A glycine in a surface loop lay at the centre of this site, its backbone flanked by the small hydrophobic side chains of an alanine, an isoleucine and a valine. The target was a flavin reductase-like domain-containing protein from Actinomycetes, and the binder was a 79-residue helical minibinder. Every structure and effect described here was computed, and none was measured.

Target sequence: MQTSSAAGVRHTFAAYPTGLALIAAEVDGRDEAMLANSFTSVSLDPPLVSMAFTHTSTTWPQLRRARELGITILGESHAHLVAQLRLSGPARLAGIVLDRATAQARLLPRAAATLIVRPYRHIPAGDHELVLFEVVDHQRDDDAAPLTYHDRHICALHHEQK

Starting binder sequence: DDDDDEEERKKLFNILKKLLKKLLKELKKKAERTGDERIKKLYENSKAFYEWIVKKNIPSSEIIIAVFNTVASELERLQ

The predicted pose of the binder on its target:
């Protein structure tokens, strides 16, 4: 009788390296933002990306009300912010000024890449909601090294040679 | 020794809280002098953090110090 606990499955999943993304929008006059490591490209036509949000998130219900959101693919310039961006409450964004990309969409400056997205579909997925977003604008800084997240560690990814 | 450590922690927290209030006054003055909306936003989110502390949400000293460092870095960027 060997069944995986949630902690055991989470440990196994941590072996998979990801990027880090911040999803952010202004809702009811207040910036809402959360980090996620579940960002994935899905489709090029239409351009779709996905992210998954636990049903217990207190931030996603607020962000869910936005019609347009910013997604920031974090770069090495953001390494010092990651611990703060994981905090709850007003500590999360204290001292952080997000760029106003649109009326609602918010972005971190000096990113590896940025996307402006609109909700496309919400899909129940166990203890999470999987959300597809349509990309309506995008930019990339080819010179910025992206952050990676692996086994609870963060580092900037640099190409050694070509 | 544990009592001394707790007393020092309370003293540090109170000092940092007082410094945060002073920081807010300076940010407000700078936002008013410059008319810069980004500095106004910086003031507003720092004020929300301070008000959250005043409402009996007591963060660690490390968190308050991190906020100070983030504000300093952001002010440098916005210039």
């Amino acid at each position: 009788m060997q069944t995986s606990s949630a902690a055991g499955v989470r440990h196994t999943f941590a072996a998979y390296p990801t990027g880090l993304a911040l999803i952010a929008a202004e809702v009811d006059g207040r910036d809402e933002a959360m980090l996620a490591n579940s960002f994935t490209s899905v489709s090029l036509d239409p351009p779709l990306v996905s992210m998954a949000f636990t049903h217990t998130s207190t931030t996603w219900p607020q962000l869910r009300r936005a019609r347009e959101l910013g997604i920031t693919i974090l770069g090495e310039s953001h390494a010092h912010l990651v611990a703060q961006l994981r905090l709850s409450g007003p500590a999360r964004l204290a001292g952080i000024v997000l760029d106003r990309a649109t009326a609602q969409a918010r972005l971190l400056p000096r990113a590896a890449a940025t996307l402006i997205v609109r909700p496309y579909r919400h899909i129940p997925a166990g203890d999470h909601e999987l959300v597809l977003f349509e990309v309506v604008d995008h930019q990339r800084d080819d010179d910025a090294a992206p952050l990676t997240y692996h086994d609870r560690h963060i580092c900037a990814l640099h190409h050694e040679q070509k | 020794d544990d009592d001394d450590d707790e007393e020092e922690r309370k003293k540090l927290f109170n000092i940092l809280k007082k410094l945060l209030k002073k920081l807010l006054k300076e940010l407000k003055k700078k936002a008013e002098r410059t008319g810069d909306e980004r500095i106004k936003k910086l003031y507003e989110n720092s004020k929300a953090f301070y008000e959250w502390i005043v409402k009996k949400n007591i963060p660690s000293s490390e968190i308050i110090i991190a906020v100070f460092n983030t504000v300093a870095s952001e002010l440098e960027r916005l210039q």

The starting binder laid its second helix (positions 37 to 52 at the interface) and third helix (62 to 78) against the target's loop from Ala94 to Val97 and the nearby Gln84, Leu87 and Pro90. Each variant was made from the best design so far, the incumbent, and compared with it. Substitutions always refer to the binder.

The p.Leu42Phe variant was flagged as probably far looser than the incumbent. The binder's Leu42 had rested against the target's Gly95 and Val97, but with phenylalanine the complex could not be modelled reliably. The ring may have been too bulky to lie so close to the loop.

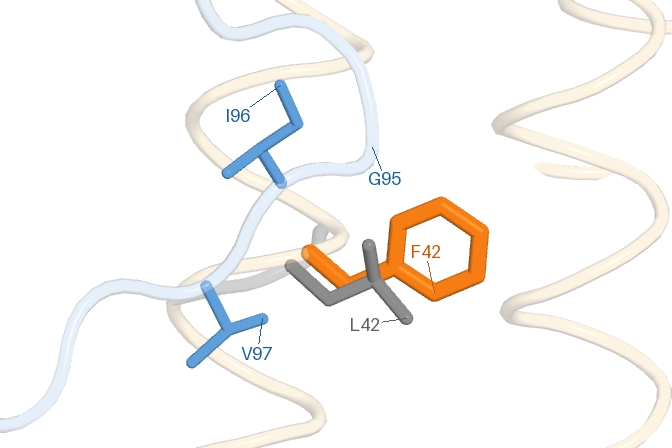
p.Leu42Phe beside target Gly95, Ile96 and Val97, with the old side chain in gray, the new one in orange and target residues in blue. These views use one predicted model apiece and draw its polar contacts as dashes; some don't hold up in repeat predictions, and the text doesn't count them.

The p.Arg38Met/p.Phe49Met/p.Thr70Asn variant was predicted to lose much of its affinity. Met38 leaned more fully on the target's Val97, while Met49 lost the phenylalanine's contact with target Pro90. Asn70 kept the hydrogen bond to target Gln84 but traded Gly95 for Leu81. The binder's Asn45 also lost its bonds to the target backbone at Leu93 and Gly95, suggesting a loosened hold on the loop.

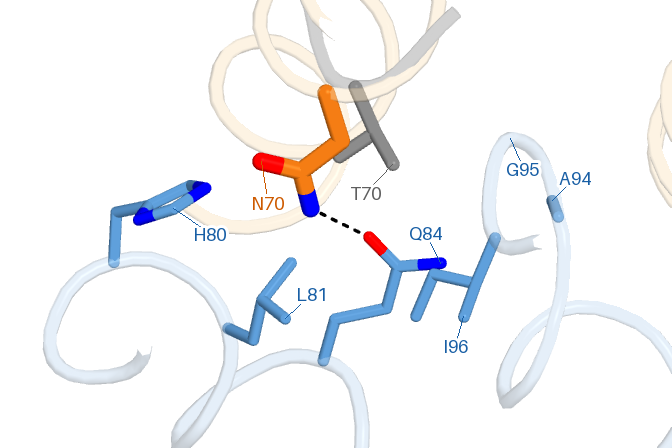
p.Thr70Asn among target Leu81, Gln84, Ala94 and Gly95.

Checked in silico, p.Val67Trp looked like a severe downgrade. The binder's Val67 had sat against the target's Ala94, and the variant had no dependable placement. A space suited to valine probably could not take an indole.

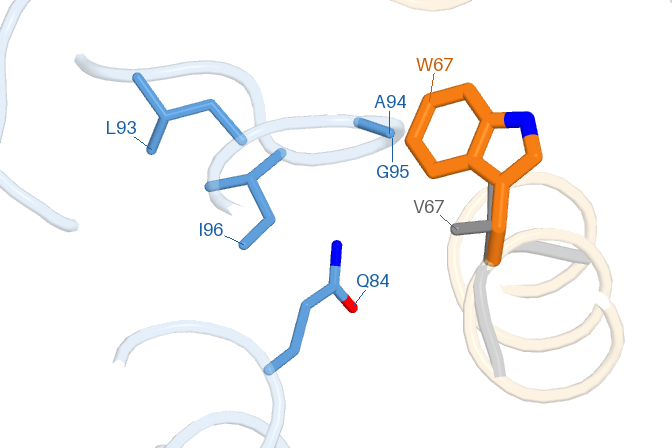
p.Val67Trp overlaid on the earlier pose, near target Gln84, Ala94 and Gly95.

The modelled outcome of p.Ser73Arg/p.Arg77Tyr was a less stable complex. Arg73 reached the target's His80 and hydrogen-bonded to it, where serine had made no lasting contact. Tyr77 lay against target Arg110 instead of Pro109. Meanwhile the target's Val97 lost its contact with binder Lys41 and its backbone bond to binder Glu74, which may have outweighed the additions.

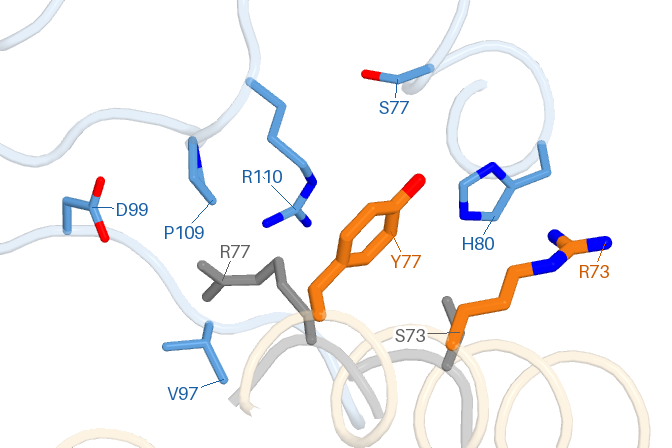
p.Ser73Arg/p.Arg77Tyr with target His80, Val97, Pro109 and Arg110.

Variant p.Ala48Phe/p.Phe49Arg showed a large computed loss in affinity, with no trustworthy pose. The binder's Ala48 had only grazed the target's Pro90, whereas Phe49 had covered Pro90, Ala91 and Ala94. Either crowding at 48 or a charge on that nonpolar patch could have been responsible.

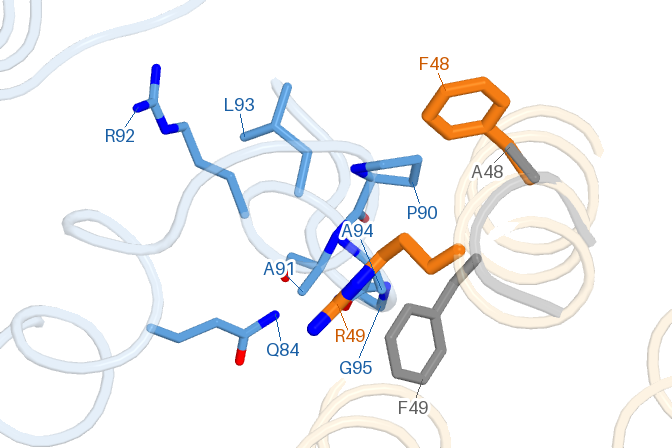
p.Ala48Phe/p.Phe49Arg overlaid on the earlier pose, near target Pro90, Ala91 and Ala94.

The p.Arg38Gln/p.Ser46Leu/p.Val67Arg variant was flagged as probably much looser than the incumbent, and its position on the target was uncertain. The binder's Arg38 and Ser46 had merely brushed target Val97 and Gly95, respectively. Arginine at 67, like tryptophan, may have been too large beside target Ala94, though its effect was not isolated.

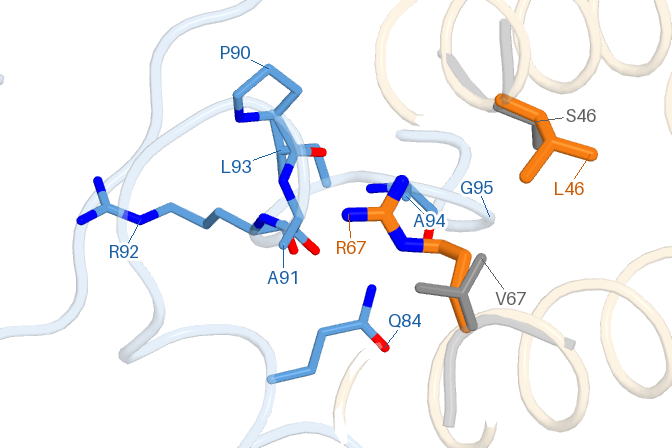
p.Ser46Leu and p.Val67Arg overlaid on the earlier pose, near target Gln84, Ala94 and Gly95.

The p.Ile63Phe variant was expected to lose affinity heavily. The binder's Ile63 had met the target's Leu87 in an aliphatic contact, and no convincing complex formed with phenylalanine. Shape probably mattered here as well as hydrophobicity.

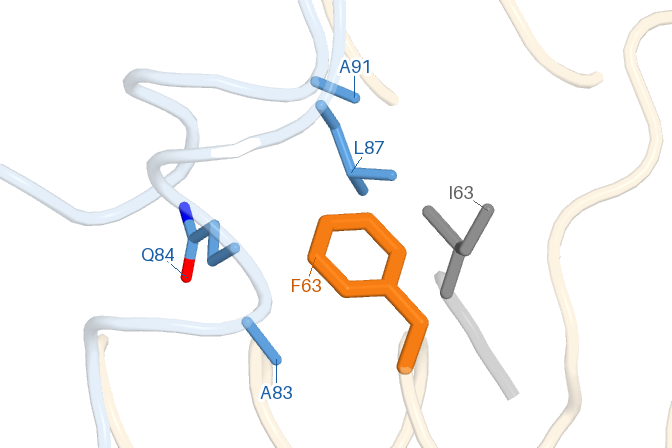
p.Ile63Phe with target Gln84, Leu87 and Ala91.

In silico, p.Lys41Arg/p.Asn45Asp/p.Ala48Ile looked like a major downgrade and gave no reliable pose. The binder's Lys41 had formed a salt bridge with target Asp31, and Asn45 had hydrogen-bonded to the target backbone at Leu93, Gly95 and Ile96. Charged aspartate cannot donate hydrogen bonds as an amide does, making it a plausible cause, although the larger side chains at 41 and 48 may have contributed.

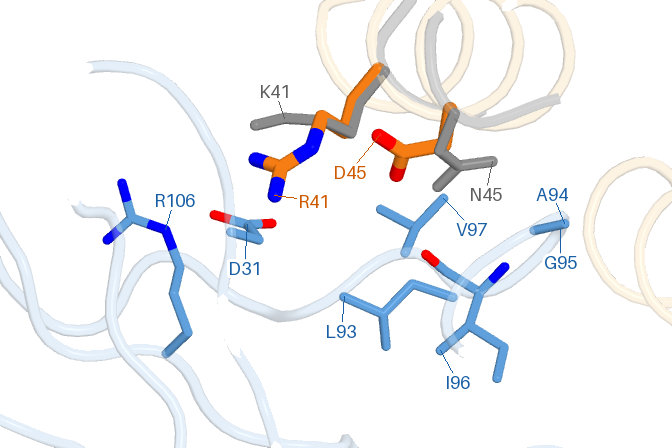
p.Lys41Arg and p.Asn45Asp overlaid on the earlier pose, near target Asp31 and Leu93 to Val97.

The predicted outcome of p.Asn45Asp/p.Glu74Gln was a destabilized complex. Neither new side chain held a contact, so the bonds from Asn45 to the target loop and from Glu74 to the backbone of target Val97 were gone. The binder shifted, with Glu62 replacing Ile63 against target Leu87 and Val67 leaving target Ala94. This again suggested that a carboxylate at 45 suited the loop poorly.

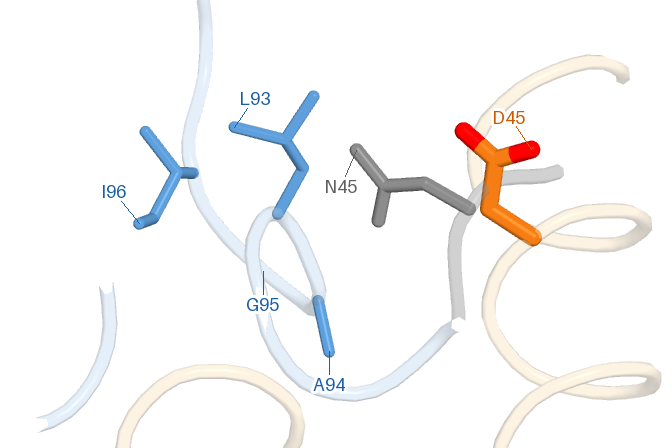
p.Asn45Asp beside target Leu93, Ala94, Gly95 and Ile96.

Variant p.Asn45Thr/p.Ala48Glu gave a computed gain in affinity and became the incumbent. Thr45 made a less extensive set of backbone bonds than asparagine, but its hydroxyl could still donate, and it kept the bond to target Gly95 and the contact with Ala94. Glu48 lay along target Pro90 and formed a new salt bridge with Arg30. Either substitution, or both, could have supplied the gain.

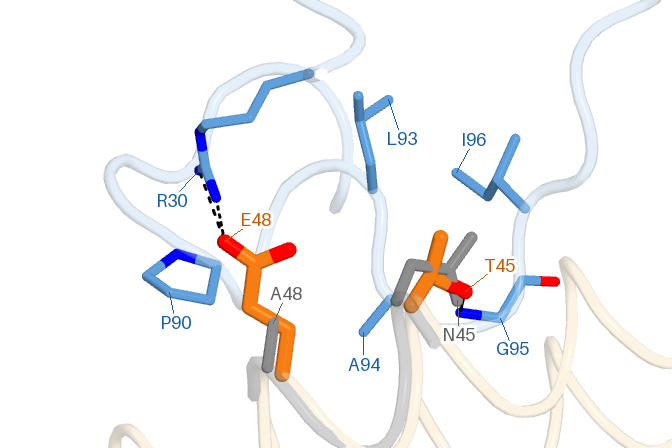
p.Asn45Thr/p.Ala48Glu with target Arg30, Pro90, Ala94 and Gly95.

The p.Arg38His/p.Val71Thr variant was flagged as probably looser than the new incumbent. His38 touched the target's Val97 as arginine now did, and Thr71 stayed at the fringe of the loop. The visible damage lay elsewhere: binder Glu74 lost its bond to target Val97, and binder Arg77 left target Pro109 and sat near the like-charged Arg110.

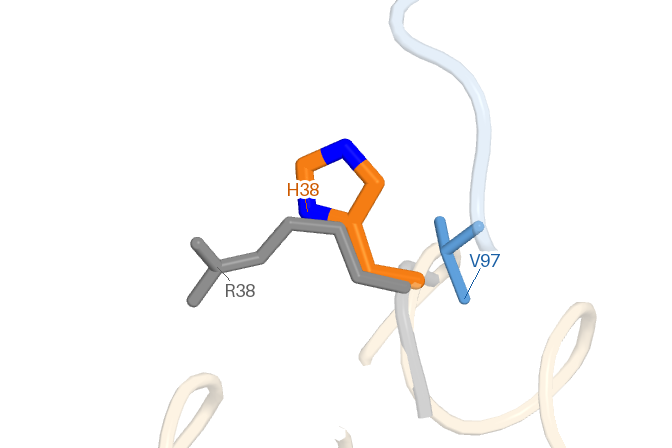
p.Arg38His against target Val97.

The p.Glu48Asp/p.Ile63Thr/p.Glu74His variant was predicted to lose affinity sharply. The shorter Asp48 kept the salt bridge to target Arg30 but no longer covered Pro90. Thr63 offered target Leu87 a smaller, more polar partner, and His74 bonded to the target backbone at Gly95 instead of Val97. Binder Thr45 and Arg77 also slipped off target Ala94 and Pro109, so poorer nonpolar contact was a likely cost.

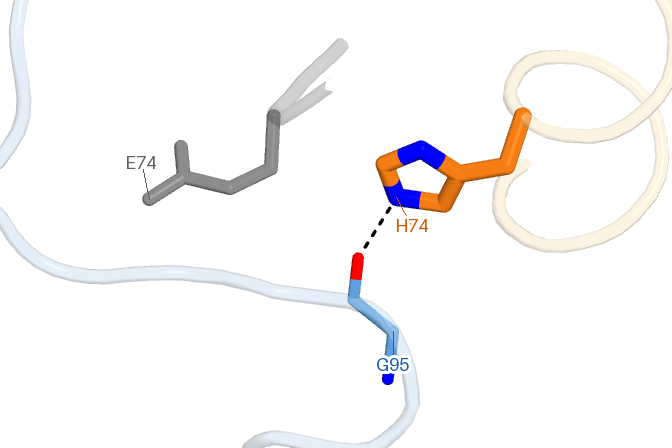
p.Glu74His near target Gly95, with the old binder overlaid on the new pose.

Checked in silico, p.Phe49Met/p.Glu74Ala looked like a steep downgrade. Met49 still covered the target's Ala91 and Ala94 and even reached Pro90, but Ala74 was too short to replace glutamate at target Val97. Binder Val67 and Arg77 lost their partners too, suggesting that the third helix had loosened.

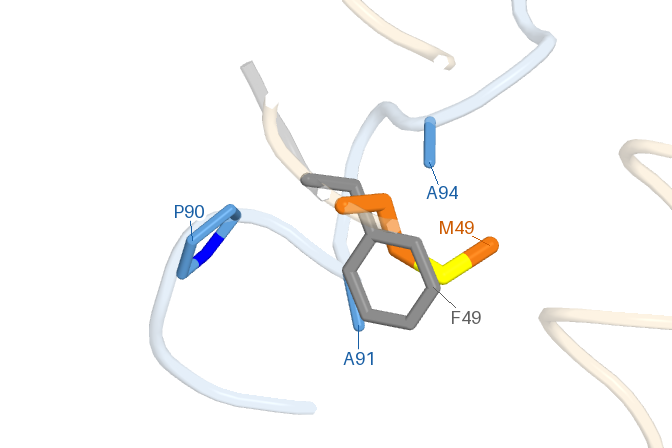
p.Phe49Met over target Pro90, Ala91 and Ala94.

The modelled outcome of p.Lys41Gln was a more stable complex, and it was carried forward. Gln41 gave up lysine's salt bridge with target Asp31, stayed against Val97 and hydrogen-bonded to the backbone of Leu98. A neutral amide apparently suited this stretch better, even though binder Glu74 lost its bond to target Val97.

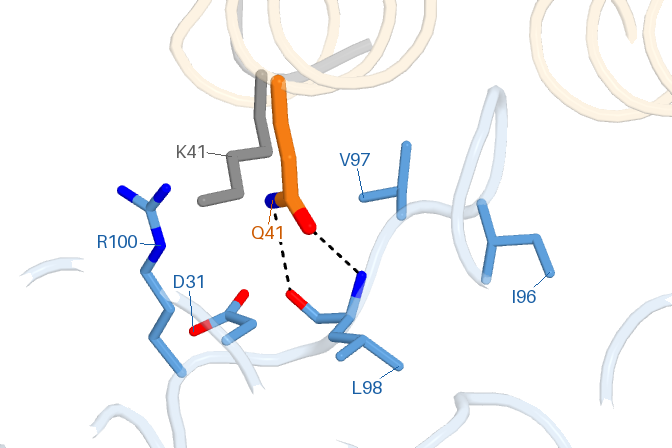
p.Lys41Gln with target Asp31, Val97, Leu98 and Arg100.

Variant p.Ser46Val/p.Val71Ala/p.Ser73Arg showed a predicted gain in affinity and took over as incumbent. Val46 and Ala71 only skimmed the target's Gly95, while Arg73 was long enough to lie against His80. Binder Gln41 also gained a hydrogen bond to target Arg100. Arg73 had appeared earlier in a losing variant alongside Tyr77, so it could not be credited alone.

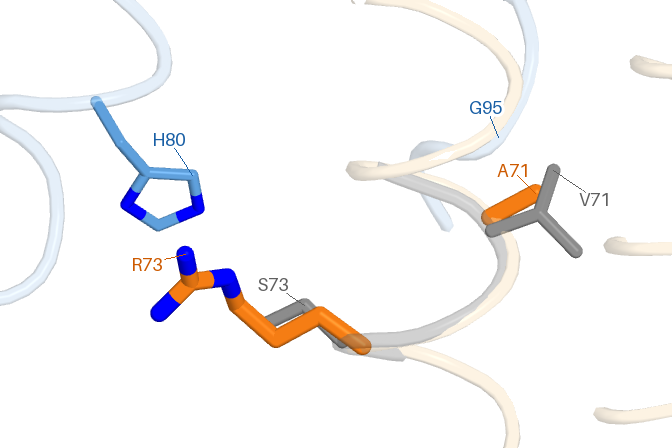
p.Val71Ala and p.Ser73Arg with target His80 and Gly95.

The p.Leu42Ala/p.Trp52Tyr variant was flagged as probably far looser than the incumbent, with no credible docking. Both substitutions shrank nonpolar side chains, Leu42 over target Gly95 and Val97 and Trp52 over target Pro90. Taken with the phenylalanine result, this hinted that position 42 needed something close to leucine in size.

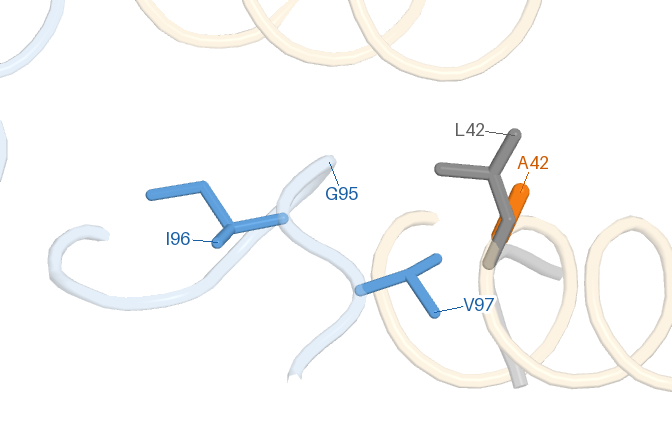
p.Leu42Ala overlaid on the earlier pose, near target Gly95, Ile96 and Val97.

The p.Arg73Leu/p.Arg77Glu/p.Leu78Asn variant was expected to lose a great deal of affinity. The binder's arginines had lain against target His80 and Pro109, and Leu78 had been at the edge of target Val97. Glutamate might have relieved the repulsion between binder Arg77 and target Arg110, but no reliable complex emerged to show what happened.

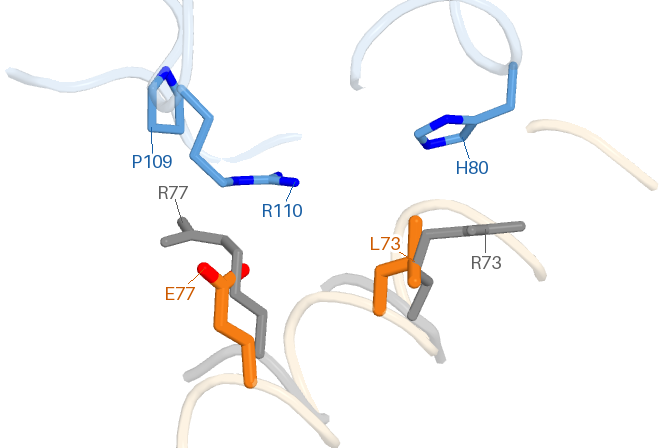
p.Arg73Leu and p.Arg77Glu overlaid on the earlier pose, near target His80, Pro109 and Arg110.

Checked in silico, p.Glu37Asp looked like a wash, and the incumbent stayed. The shorter aspartate lost the salt bridge from the binder's Glu37 to the target's Arg100, suggesting that this peripheral pairing contributed little.

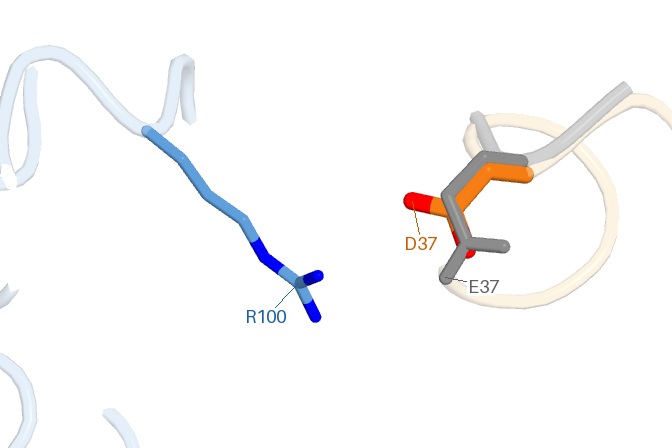
p.Glu37Asp near target Arg100.

The best design carried p.Lys41Gln/p.Asn45Thr/p.Ser46Val/p.Ala48Glu/p.Val71Ala/p.Ser73Arg. Its interface was modelled with confidence, and it was predicted to bind far better than the starting binder.

Final binder sequence: DDDDDEEERKKLFNILKKLLKKLLKELKKKAERTGDERIKQLYETVKEFYEWIVKKNIPSSEIIIAVFNTAARELERLQ

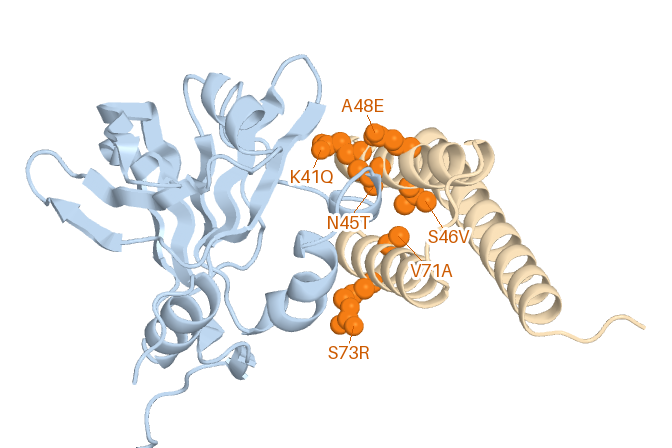
The final complex, with the target in pale blue, the binder in pale orange and side chains differing from the start as orange spheres.

The predictions favored a closely fitted nonpolar core on the binder: Leu42 over the target's Gly95 and Val97, Val67 at Ala94, Ile63 at Leu87, and the aromatic Phe49 and Trp52 around Pro90. Larger aromatics at 42, 63 and 67 each failed on their own and were the clearest thing to avoid.

For the target's loop, the predictions favored neutral hydrogen bonders, with glutamine at binder position 41 and threonine at 45, and disfavored variants with aspartate at 45. Binder Thr70 served the target's Gln84. Around the rim, the preferred designs had long charged side chains that also lay against the target surface: Glu48 at target Arg30 and Pro90, Arg73 at His80, Glu74 at Val97 and Arg77 at Pro109. These were tested only in combination, so they were less certain. Salt bridges alone were a poor guide, since those to target Asp31 and Arg100 could each be given up without predicted cost.